The target is a PqqD family protein from Sphingomonas.

Target sequence: MAEAEPLDAVALAVWGAALADSTLVTQSSGVIGAEVDGETVLIGVDTGRYYGFDPVGSAIWLAIATPIRVDALCAKMIAHFAGDARAITLETRTFVARLLSRGLARTAD

Starting minibinder sequence: SLFARYAAAFLEFLREEMREYREARGGRRGVAAFIEPSPAEVLAYFRERFGDAFDDYLRVRPQASAPNLEEALDLFVKEVIERELRRRFRRLQ

A model of the two together, with the target as the first chain:
């Protein structure tokens, strides 16, 4: 089977932008991982799929270790990273959409 | 130890993959790297770097019932993660 194409970059950005500010997101169960020198390595326990995040992705991943609102997550990332708030928000929301698309994150009530 | 050497190599592979991810996107600021290497890609990296040595290492690790190299690799990766988690736990106490 061909490698599953991620949703194209535009689709992930659109989905990320459409997440409601009040939506709670959190890490899914069924993965184990560790942070090593500011980067994240994960393996899906039942799937055997490997994932890696650089320091930016790792910060997002750690911030959703417990349920957090999308707007609060974005505010945390703006406070944590230097740079343009709009760009940080877009990247954060897009990264969350990718996590959701892979089942690494879930929405919580 | 051999474990430590190969664990470092695995983490270096991930770092190289993340760098390539960002470079493929023009090195744009604010792009978070998100990589999903396959077991085959990991094994190919180790073969290029170490020849058959890592394959042989995976075959002789403590007797797990791994039916193939990819499952043996999964066990190795889990151990890398678990050791790092234990190291962090001890440091936090």
């Amino acid at each position: 089977m061909a490698e599953a194409e991620p949703l194209d970059a535009v689709a992930l950005a659109v989905w990320g932008a459409a997440l409601a500010d009040s939506t709670l997101v959190t890490q899914s169960s069924g993965v184990i991982g560790a942070e090593v020198d500011g980067e994240t390595v994960l393996i899906g326990v039942d799937t055997g799929r490997y994932y890696g995040f650089d320091p930016v992705g790792s910060a997002i991943w750690l911030a959703i270790a417990t349920p957090i609102r999308v707007d609060a997550l974005c505010a945390k990332m703006i406070a944590h990273f230097a740079g343009d708030a709009r760009a940080i928000t877009l990247e954060t929301r897009t990264f969350v959409a990718r996590l959701l698309s892979r089942g690494l994150a879930r929405t919580a009530d | 130890s051999l474990f430590a050497r190969y664990a470092a190599a695995f983490l270096e592979f991930l770092r190289e993959e993340m760098r390539e991810y960002r470079e493929a996107r023009g090195g744009r600021r604010g792009v978070a790297a998100f990589i999903e290497p396959s077991p085959a890609e990991v094994l190919a990296y180790f073969r290029e770097r170490f020849g058959d040595a890592f394959d042989d290492y995976l075959r002789v690790r403590p007797q797990a019932s791994a039916p193939n190299l990819e499952e043996a690799l999964d066990l190795f990766v889990k151990e890398v993660i678990e050791r790092e988690l234990r190291r962090r736990f001890r440091r936090l106490q």

All structures and effects described here come from a predictive model rather than from measurement, and real binding may differ.

The first variant, Ala32→Pro + Asp74→Asn, is predicted to bind more tightly than the starting binder. In a binder loop, Pro32 rests against the target's Val56, Glu91 and Phe95 as alanine did, although it gives up a backbone hydrogen bond to Glu91. Its ring may suit this partly nonpolar patch and stiffen the loop. Asn74, in helix 4, keeps the aspartate's contacts with the target's Ile43 and Tyr50. Either mutation could be responsible, and both are carried forward.

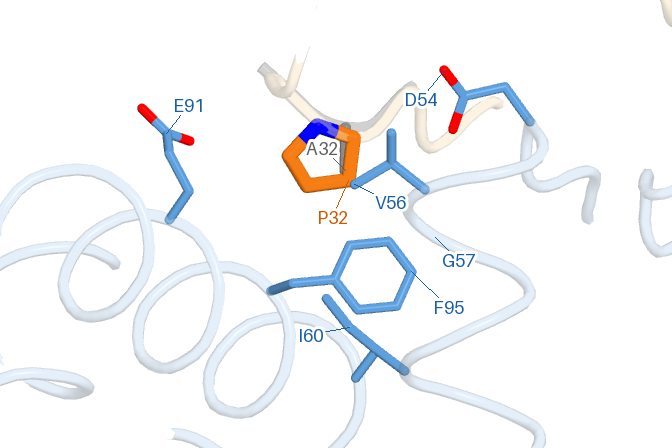
Ala32→Pro near the target's Val56, Glu91 and Phe95, with the old side chain gray, the new one orange and target residues blue. Throughout, dashed lines are the polar contacts of just the one model drawn; the text goes by what most predictions agree on, which may be fewer bonds.

With Arg15→Lys + Ile35→Arg, predicted binding is much weaker than for the best design so far. Lys15, in helix 1, stays positive but loses the arginine's salt bridges to the target's Asp37 and Glu39. In the binder's strand, Arg35 keeps the backbone pairing with the target's Gly52 but no longer lies against it. Glycine leaves a bare surface, which a compact hydrophobic side chain probably covers better.

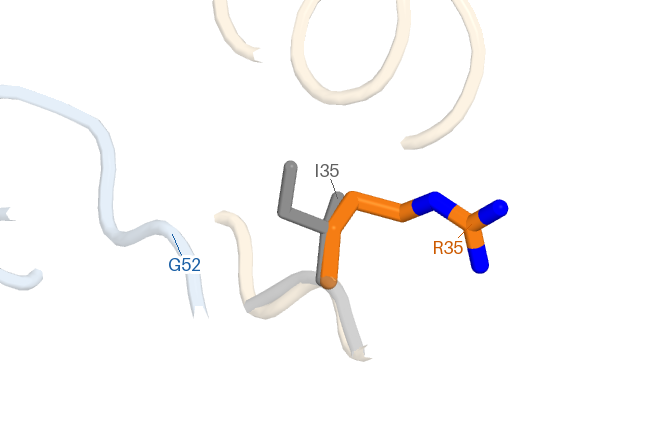
Ile35→Arg beside the target's Gly52.

Arg28→Glu + Leu73→Phe brings a large predicted loss. The binder's loop residue Arg28 formed a salt bridge with the target's Glu91, whereas glutamate carries the same charge as that partner and finds no steady contact. Phe73 meets the target's Tyr50 just as leucine did. The charge reversal is the more evident suspect, though the bulkier ring may also matter.

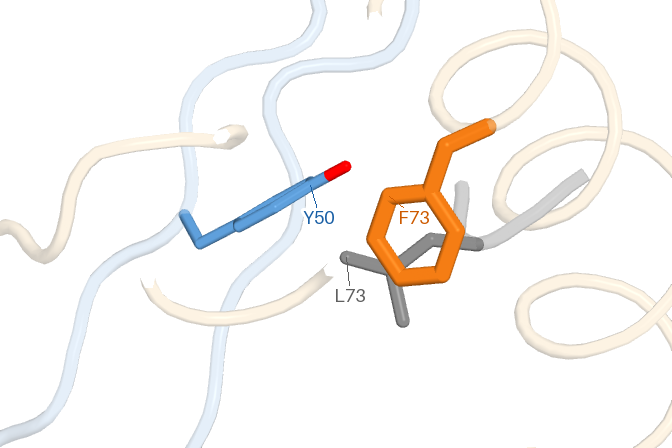
Leu73→Phe beside the target's Tyr50.

The variant Arg15→Ile + Arg28→Glu is also predicted to bind far worse. Ile15 only grazes the target's Glu39 and cannot pair with it or with Asp37, while Glu28 again gives up the salt bridge to the target's Glu91. Both mutations remove positive charge opposite acidic groups, a plausible cause, but their shares cannot be separated.

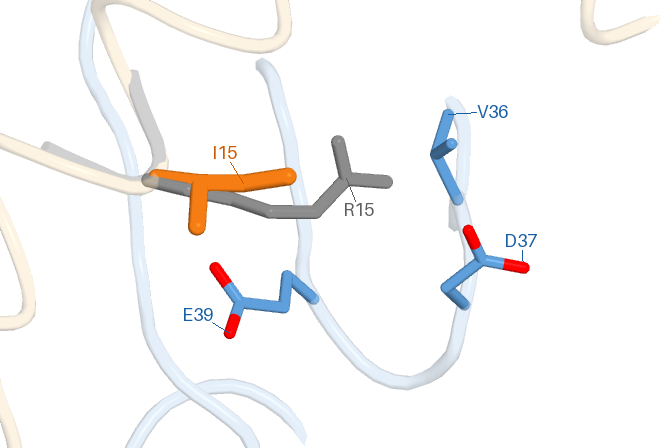
Arg15→Ile near the target's Val36, Asp37 and Glu39.

Pro32→Asn + Ile35→Lys is much less likely to bind, by the model. Polar Asn32 leaves the target's Val56, Glu91 and Phe95 and merely brushes its Arg98. Lys35, like arginine before it, preserves the backbone pairing with the target's Gly52 without covering that residue. The loss of nonpolar contact at these neighboring sites probably loosens the fit.

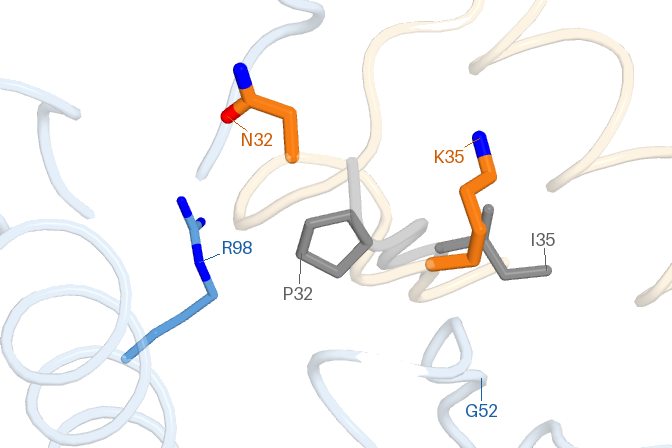
Pro32→Asn + Ile35→Lys with the target's Gly52 and Arg98, the old binder superimposed on the new pose.

For Arg22→Tyr + Ala33→Lys + Arg88→Lys, predicted binding is far weaker. Tyr22, in helix 1, loses the arginine's salt bridge to the target's Asp54 and makes no lasting contact in its place. Lys33 keeps the alanine's backbone hydrogen bonds to Asp54 but adds no ion pair. Lys88 trades a salt bridge with the target's Glu35 for a hydrogen bond to its backbone. Leaving Asp54 without its charged partner may contribute to the loss.

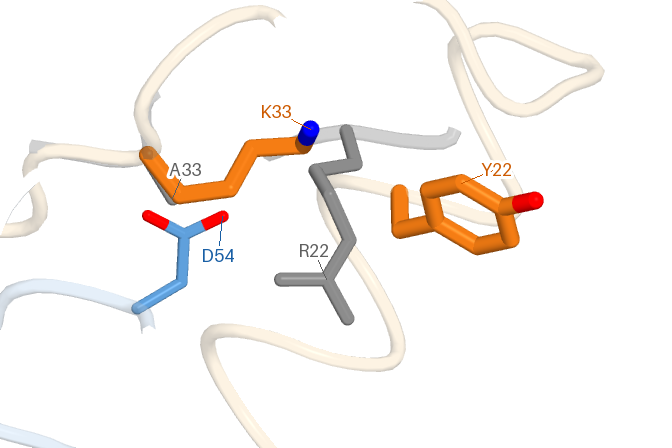
Ala33→Lys and Arg22→Tyr around the target's Asp54.

Ala33→Asn + Val42→Asp + Ile81→Phe is predicted to bind much worse, and the model cannot place this binder with confidence. Only the old contacts offer clues. Ala33 sat against the target's Asp54, Val42 in helix 2 touched its Tyr50, and Ile81 in helix 4 nestled among its Ile32, Gly33, Val41, Leu42 and Ile43. A charge beside the tyrosine, or extra bulk at either of the other sites, could disrupt the fit.

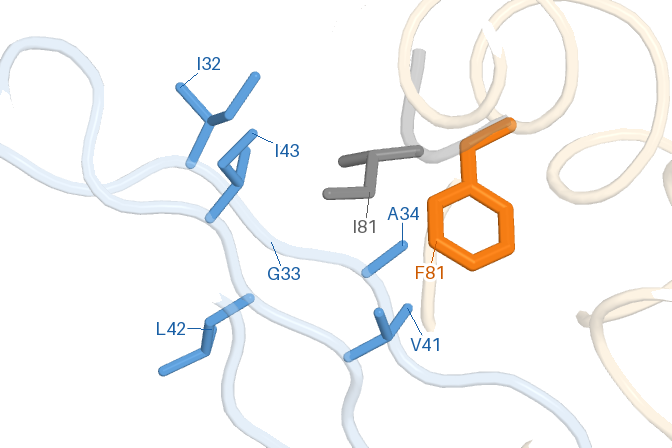
Ile81→Phe near the target's Ile32, Val41, Leu42 and Ile43, the variant superimposed on the earlier design's pose.

Pro32→Trp + Ala33→His + Ile81→His gives a large predicted loss, again with no reliable placement on the target. Aromatic rings replace the small loop residues that lay against the target's Val56, Phe95 and Asp54, and a polar ring replaces the isoleucine on its hydrophobic strands. Crowding and poorly matched polarity are both plausible, but there are no trustworthy new contacts to check.

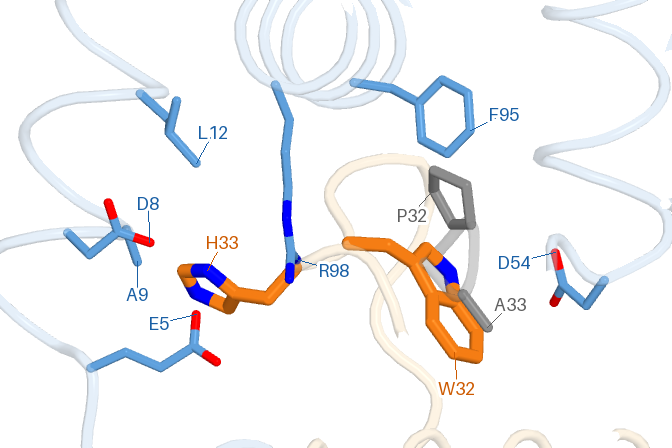
Pro32→Trp and Ala33→His near the target's Asp54, Phe95 and Arg98, the variant superimposed on the earlier design's pose.

The variant Met18→Lys + Pro37→Val + Glu84→Leu is predicted to bind better. Lys18, in helix 1, keeps the methionine's contacts with the target's Glu39, Gly52, Phe53 and Asp54, adding a salt bridge to Glu39 and a hydrogen bond to the backbone of Phe53. Valine has the backbone NH that proline lacks, and Val37 now pairs with the backbone of the target's Tyr50, extending the strand pairing. Leu84 spreads over the target's Ala34 as well as Val36, a nonpolar surface that should suit it better than glutamate. Any of these could contribute, and all three join the best design so far.

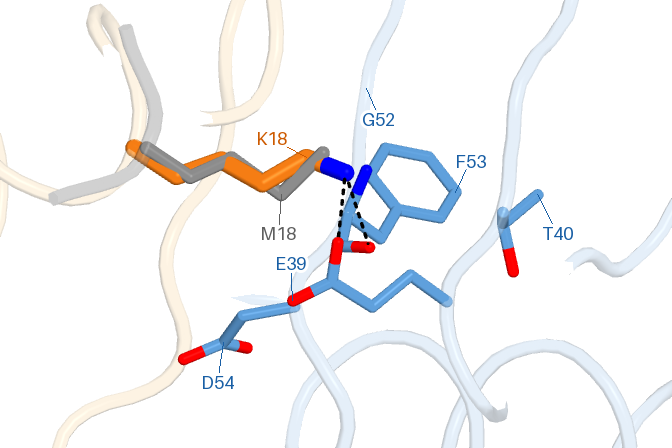
Met18→Lys among the target's Glu39, Gly52, Phe53 and Asp54.

With Pro32→Arg + Glu36→Gln, the binder is predicted to bind much more weakly. Arg32 gains a salt bridge to the target's Glu91 but abandons Ile60 and Phe95, which proline touched. In the binder's strand, Glu36 formed salt bridges with the target's Arg49 and Arg102; neutral glutamine manages only a hydrogen bond to Arg102. The new ion pair apparently cannot repay what is lost.

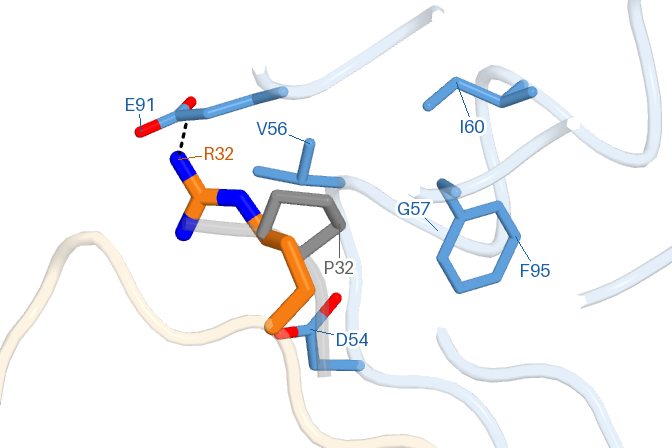
Pro32→Arg near the target's Asp54, Val56, Ile60, Glu91 and Phe95.

Lys18→Ile + Ser65→Thr leaves predicted binding about the same, and neither mutation is kept. Ile18 loses the lysine's salt bridge to the target's Glu39 and its hydrogen bond to Phe53, yet still lies against Gly52, Phe53 and Asp54. The binder's loop position 65 has no steady target contact with either residue. Filling the space at position 18 therefore seems to matter more than carrying a charge there.

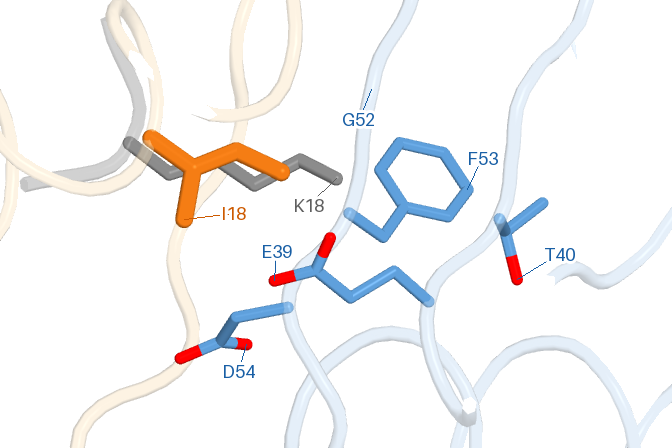
Lys18→Ile among the target's Glu39, Gly52, Phe53 and Asp54.

Arg22→Lys + Arg29→Pro + Leu73→Val also makes little predicted difference, so the best design so far stands. Lys22 maintains the salt bridge to the target's Asp54, and Val73 still touches its Tyr50. Neither residue at loop position 29 engages the target steadily. The mutations at the interface preserve charge or aliphatic character, which probably explains the tolerance.

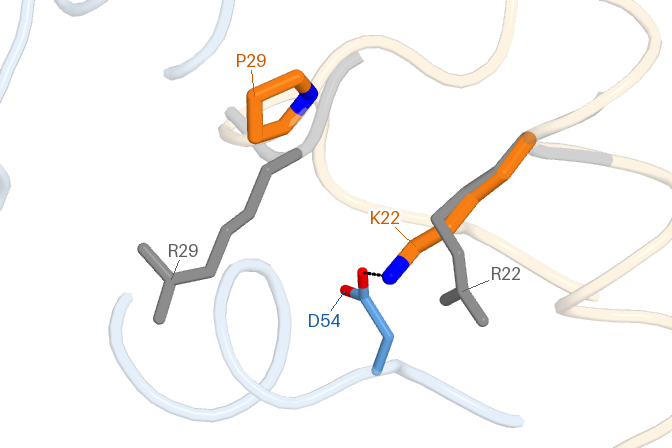
Arg22→Lys and Arg29→Pro, shown with the target's Asp54.

Predicted binding is weaker for Phe10→Tyr + Tyr21→Leu + Val37→Ser. In helix 1, Tyr10 hardly reaches the target's Val41 and Tyr50, where phenylalanine made firm contact, and Leu21 loses an already faint touch on the target's Arg98. Ser37 retains the backbone pairing with Tyr50 but no longer rests against that residue. Thinner hydrophobic coverage around Tyr50 is a likely cause.

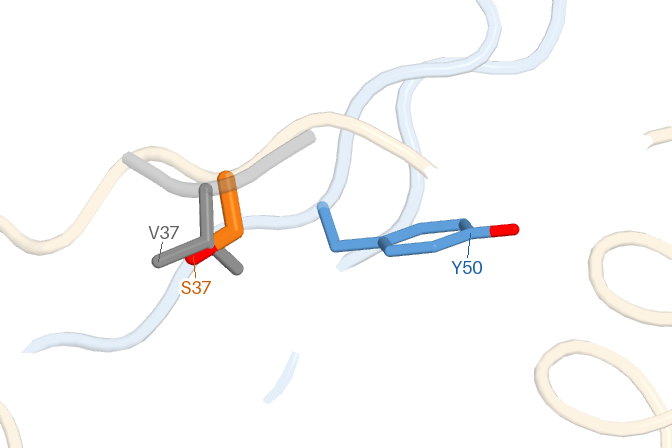
Val37→Ser beside the target's Tyr50.

Lys18→Tyr + Pro32→Lys + Val37→Trp is far less likely to bind, by the model. Tyr18 exchanges the salt bridge to the target's Glu39 for a hydrogen bond to the backbone of its Thr40. Lys32, like arginine, pairs with the target's Glu91 while leaving Ile60 and Phe95. Trp37 spreads from the target's Tyr50 onto Tyr51 and Gly52, and the binder's Ile35 loses its side-chain contact with Gly52. The larger rings may displace useful neighbors even as they make contacts of their own.

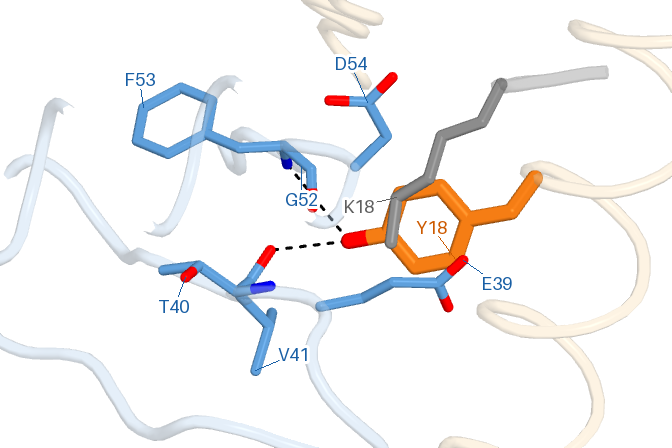
Lys18→Tyr near the target's Glu39, Thr40, Gly52 and Phe53.

Val31→Ile + Glu36→Arg + Pro39→Gln produces a large predicted loss. Arg36 puts a positive charge close to the target's Arg49 and Arg102, where glutamate formed salt bridges. Ile31 has a fainter hold on the target's Glu91 than valine had, while Gln39 keeps contact with its Tyr50 and adds Gly48. Repulsion at position 36 is the most persuasive explanation, and it agrees with the loss in the glutamine variant.

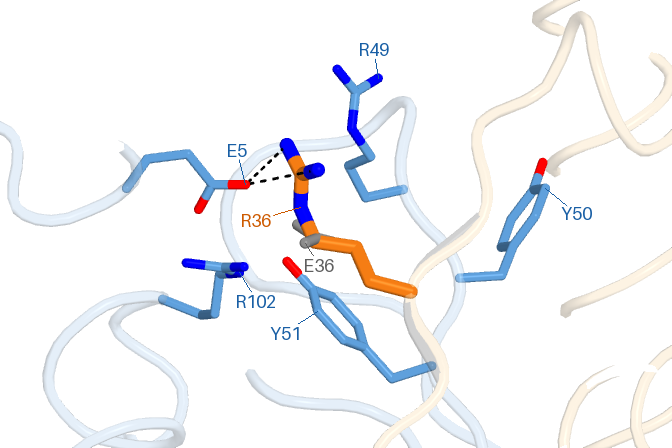
Glu36→Arg near the target's Arg49, Tyr51 and Arg102.

For Pro32→Ala + Arg88→Glu, predicted binding is essentially unchanged, and the variant is set aside. Ala32 loses touch with the target's Ile60 but holds Val56 and Phe95 and regains the backbone hydrogen bond to Glu91. In this design the binder's Arg88 only skimmed the target's Glu35, so glutamate has little contact to lose. Proline thus shows no clear advantage over alanine here.

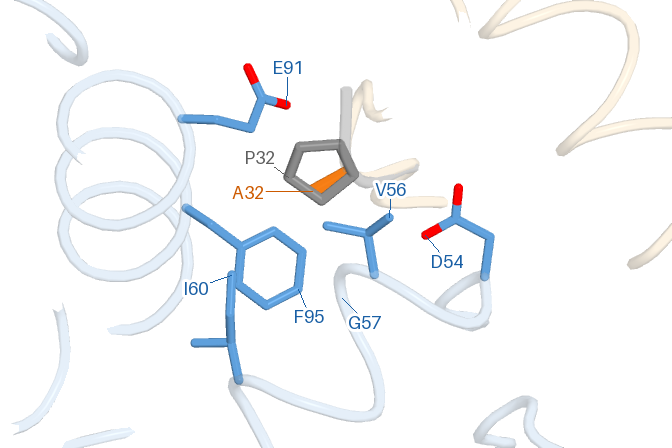
Pro32→Ala near the target's Val56, Ile60, Glu91 and Phe95.

Lys18→Arg + Gly30→Thr + Pro32→Ala is predicted to bind about as well as the best design so far, which stays in place. Arg18 keeps the salt bridge to the target's Glu39, though not the contact with Gly52 or the hydrogen bond to Phe53. Thr30, in the loop, reaches the target's Ala87, where glycine only brushed Val56 and Glu91. Ala32 again covers the target's Val56 and Phe95, supporting the idea that either small nonpolar residue serves.

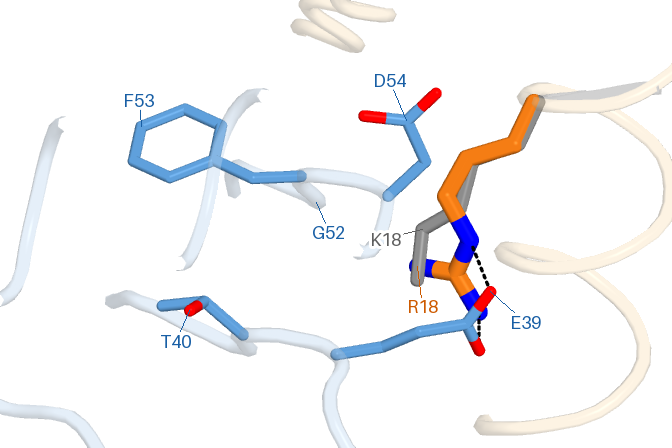
Lys18→Arg among the target's Glu39, Gly52, Phe53 and Asp54.

Leu14→Ile + Ile35→Val + Lys78→Ile is predicted to bind more weakly. Ile14, in helix 1, loses the leucine's contact with the target's Val41 and scarcely reaches Gly52. Val35 keeps both backbone and side-chain contacts with Gly52. In helix 4, Ile78 retains the target's Ile43 but not Ile32, which the longer lysine also reached. All the new residues are hydrophobic, so shape and reach probably account for the loss.

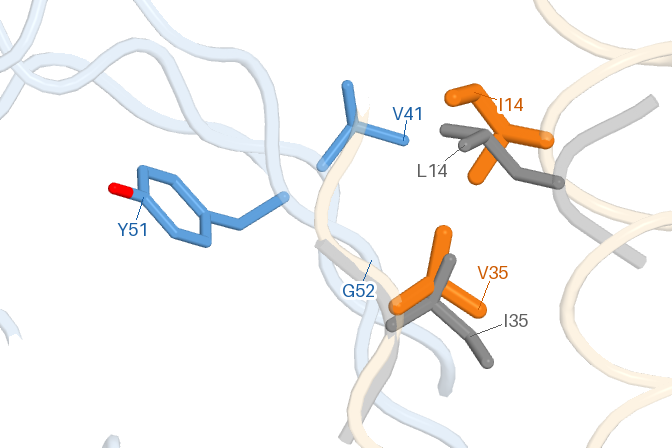
Ile35→Val and Leu14→Ile near the target's Val41, Tyr51 and Gly52.

The best design overall carries Ala32→Pro + Asp74→Asn + Met18→Lys + Pro37→Val + Glu84→Leu. It is predicted to bind much more tightly than the starting binder, with a confidently modelled interface.

Final sequence: SLFARYAAAFLEFLREEKREYREARGGRRGVPAFIEVSPAEVLAYFRERFGDAFDDYLRVRPQASAPNLEEALNLFVKEVIERLLRRRFRRLQ

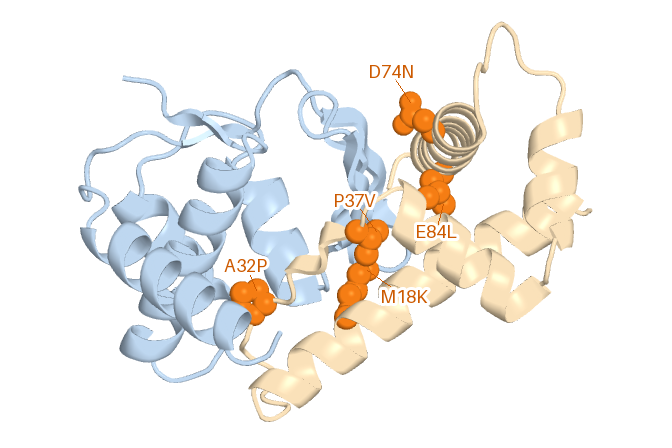
The final complex, with the target pale blue, the binder pale orange and the side chains that differ from the start as orange spheres.

The predictions favor a binder whose strand pairs with the backbone of the target's Gly52 and Tyr50, using compact hydrophobic side chains at positions 35 and 37. Between them, an acidic residue at 36 meets the target's Arg49 and Arg102. The binder's Phe34 sits among the target's Tyr51, Phe53, Phe95 and Leu99 and looks like an anchor, although it was never varied. The preceding loop does best with proline or alanine at 32, against the target's Val56 and Phe95, and alanine at 33.

From the helices, the model favors nonpolar coverage of the target's strands: Phe10 and Leu14 on its Val41, Val42 and an aliphatic residue at 73 on its Tyr50, Ile81 on its Ile32 and Ile43, and Leu84 on its Ala34 and Val36. Positive residues at binder positions 15, 22 and 28 appear to suit the target's acidic groups, while position 18 accepts lysine, arginine or isoleucine.

Because mutations came in groups, these preferences are inferences. The predictions argue against removing or reversing the charge at 36, placing polar or bulky residues at 32, long charged ones at 35, or aromatic rings at 33 and 81, and buying a new salt bridge at the cost of a close nonpolar fit.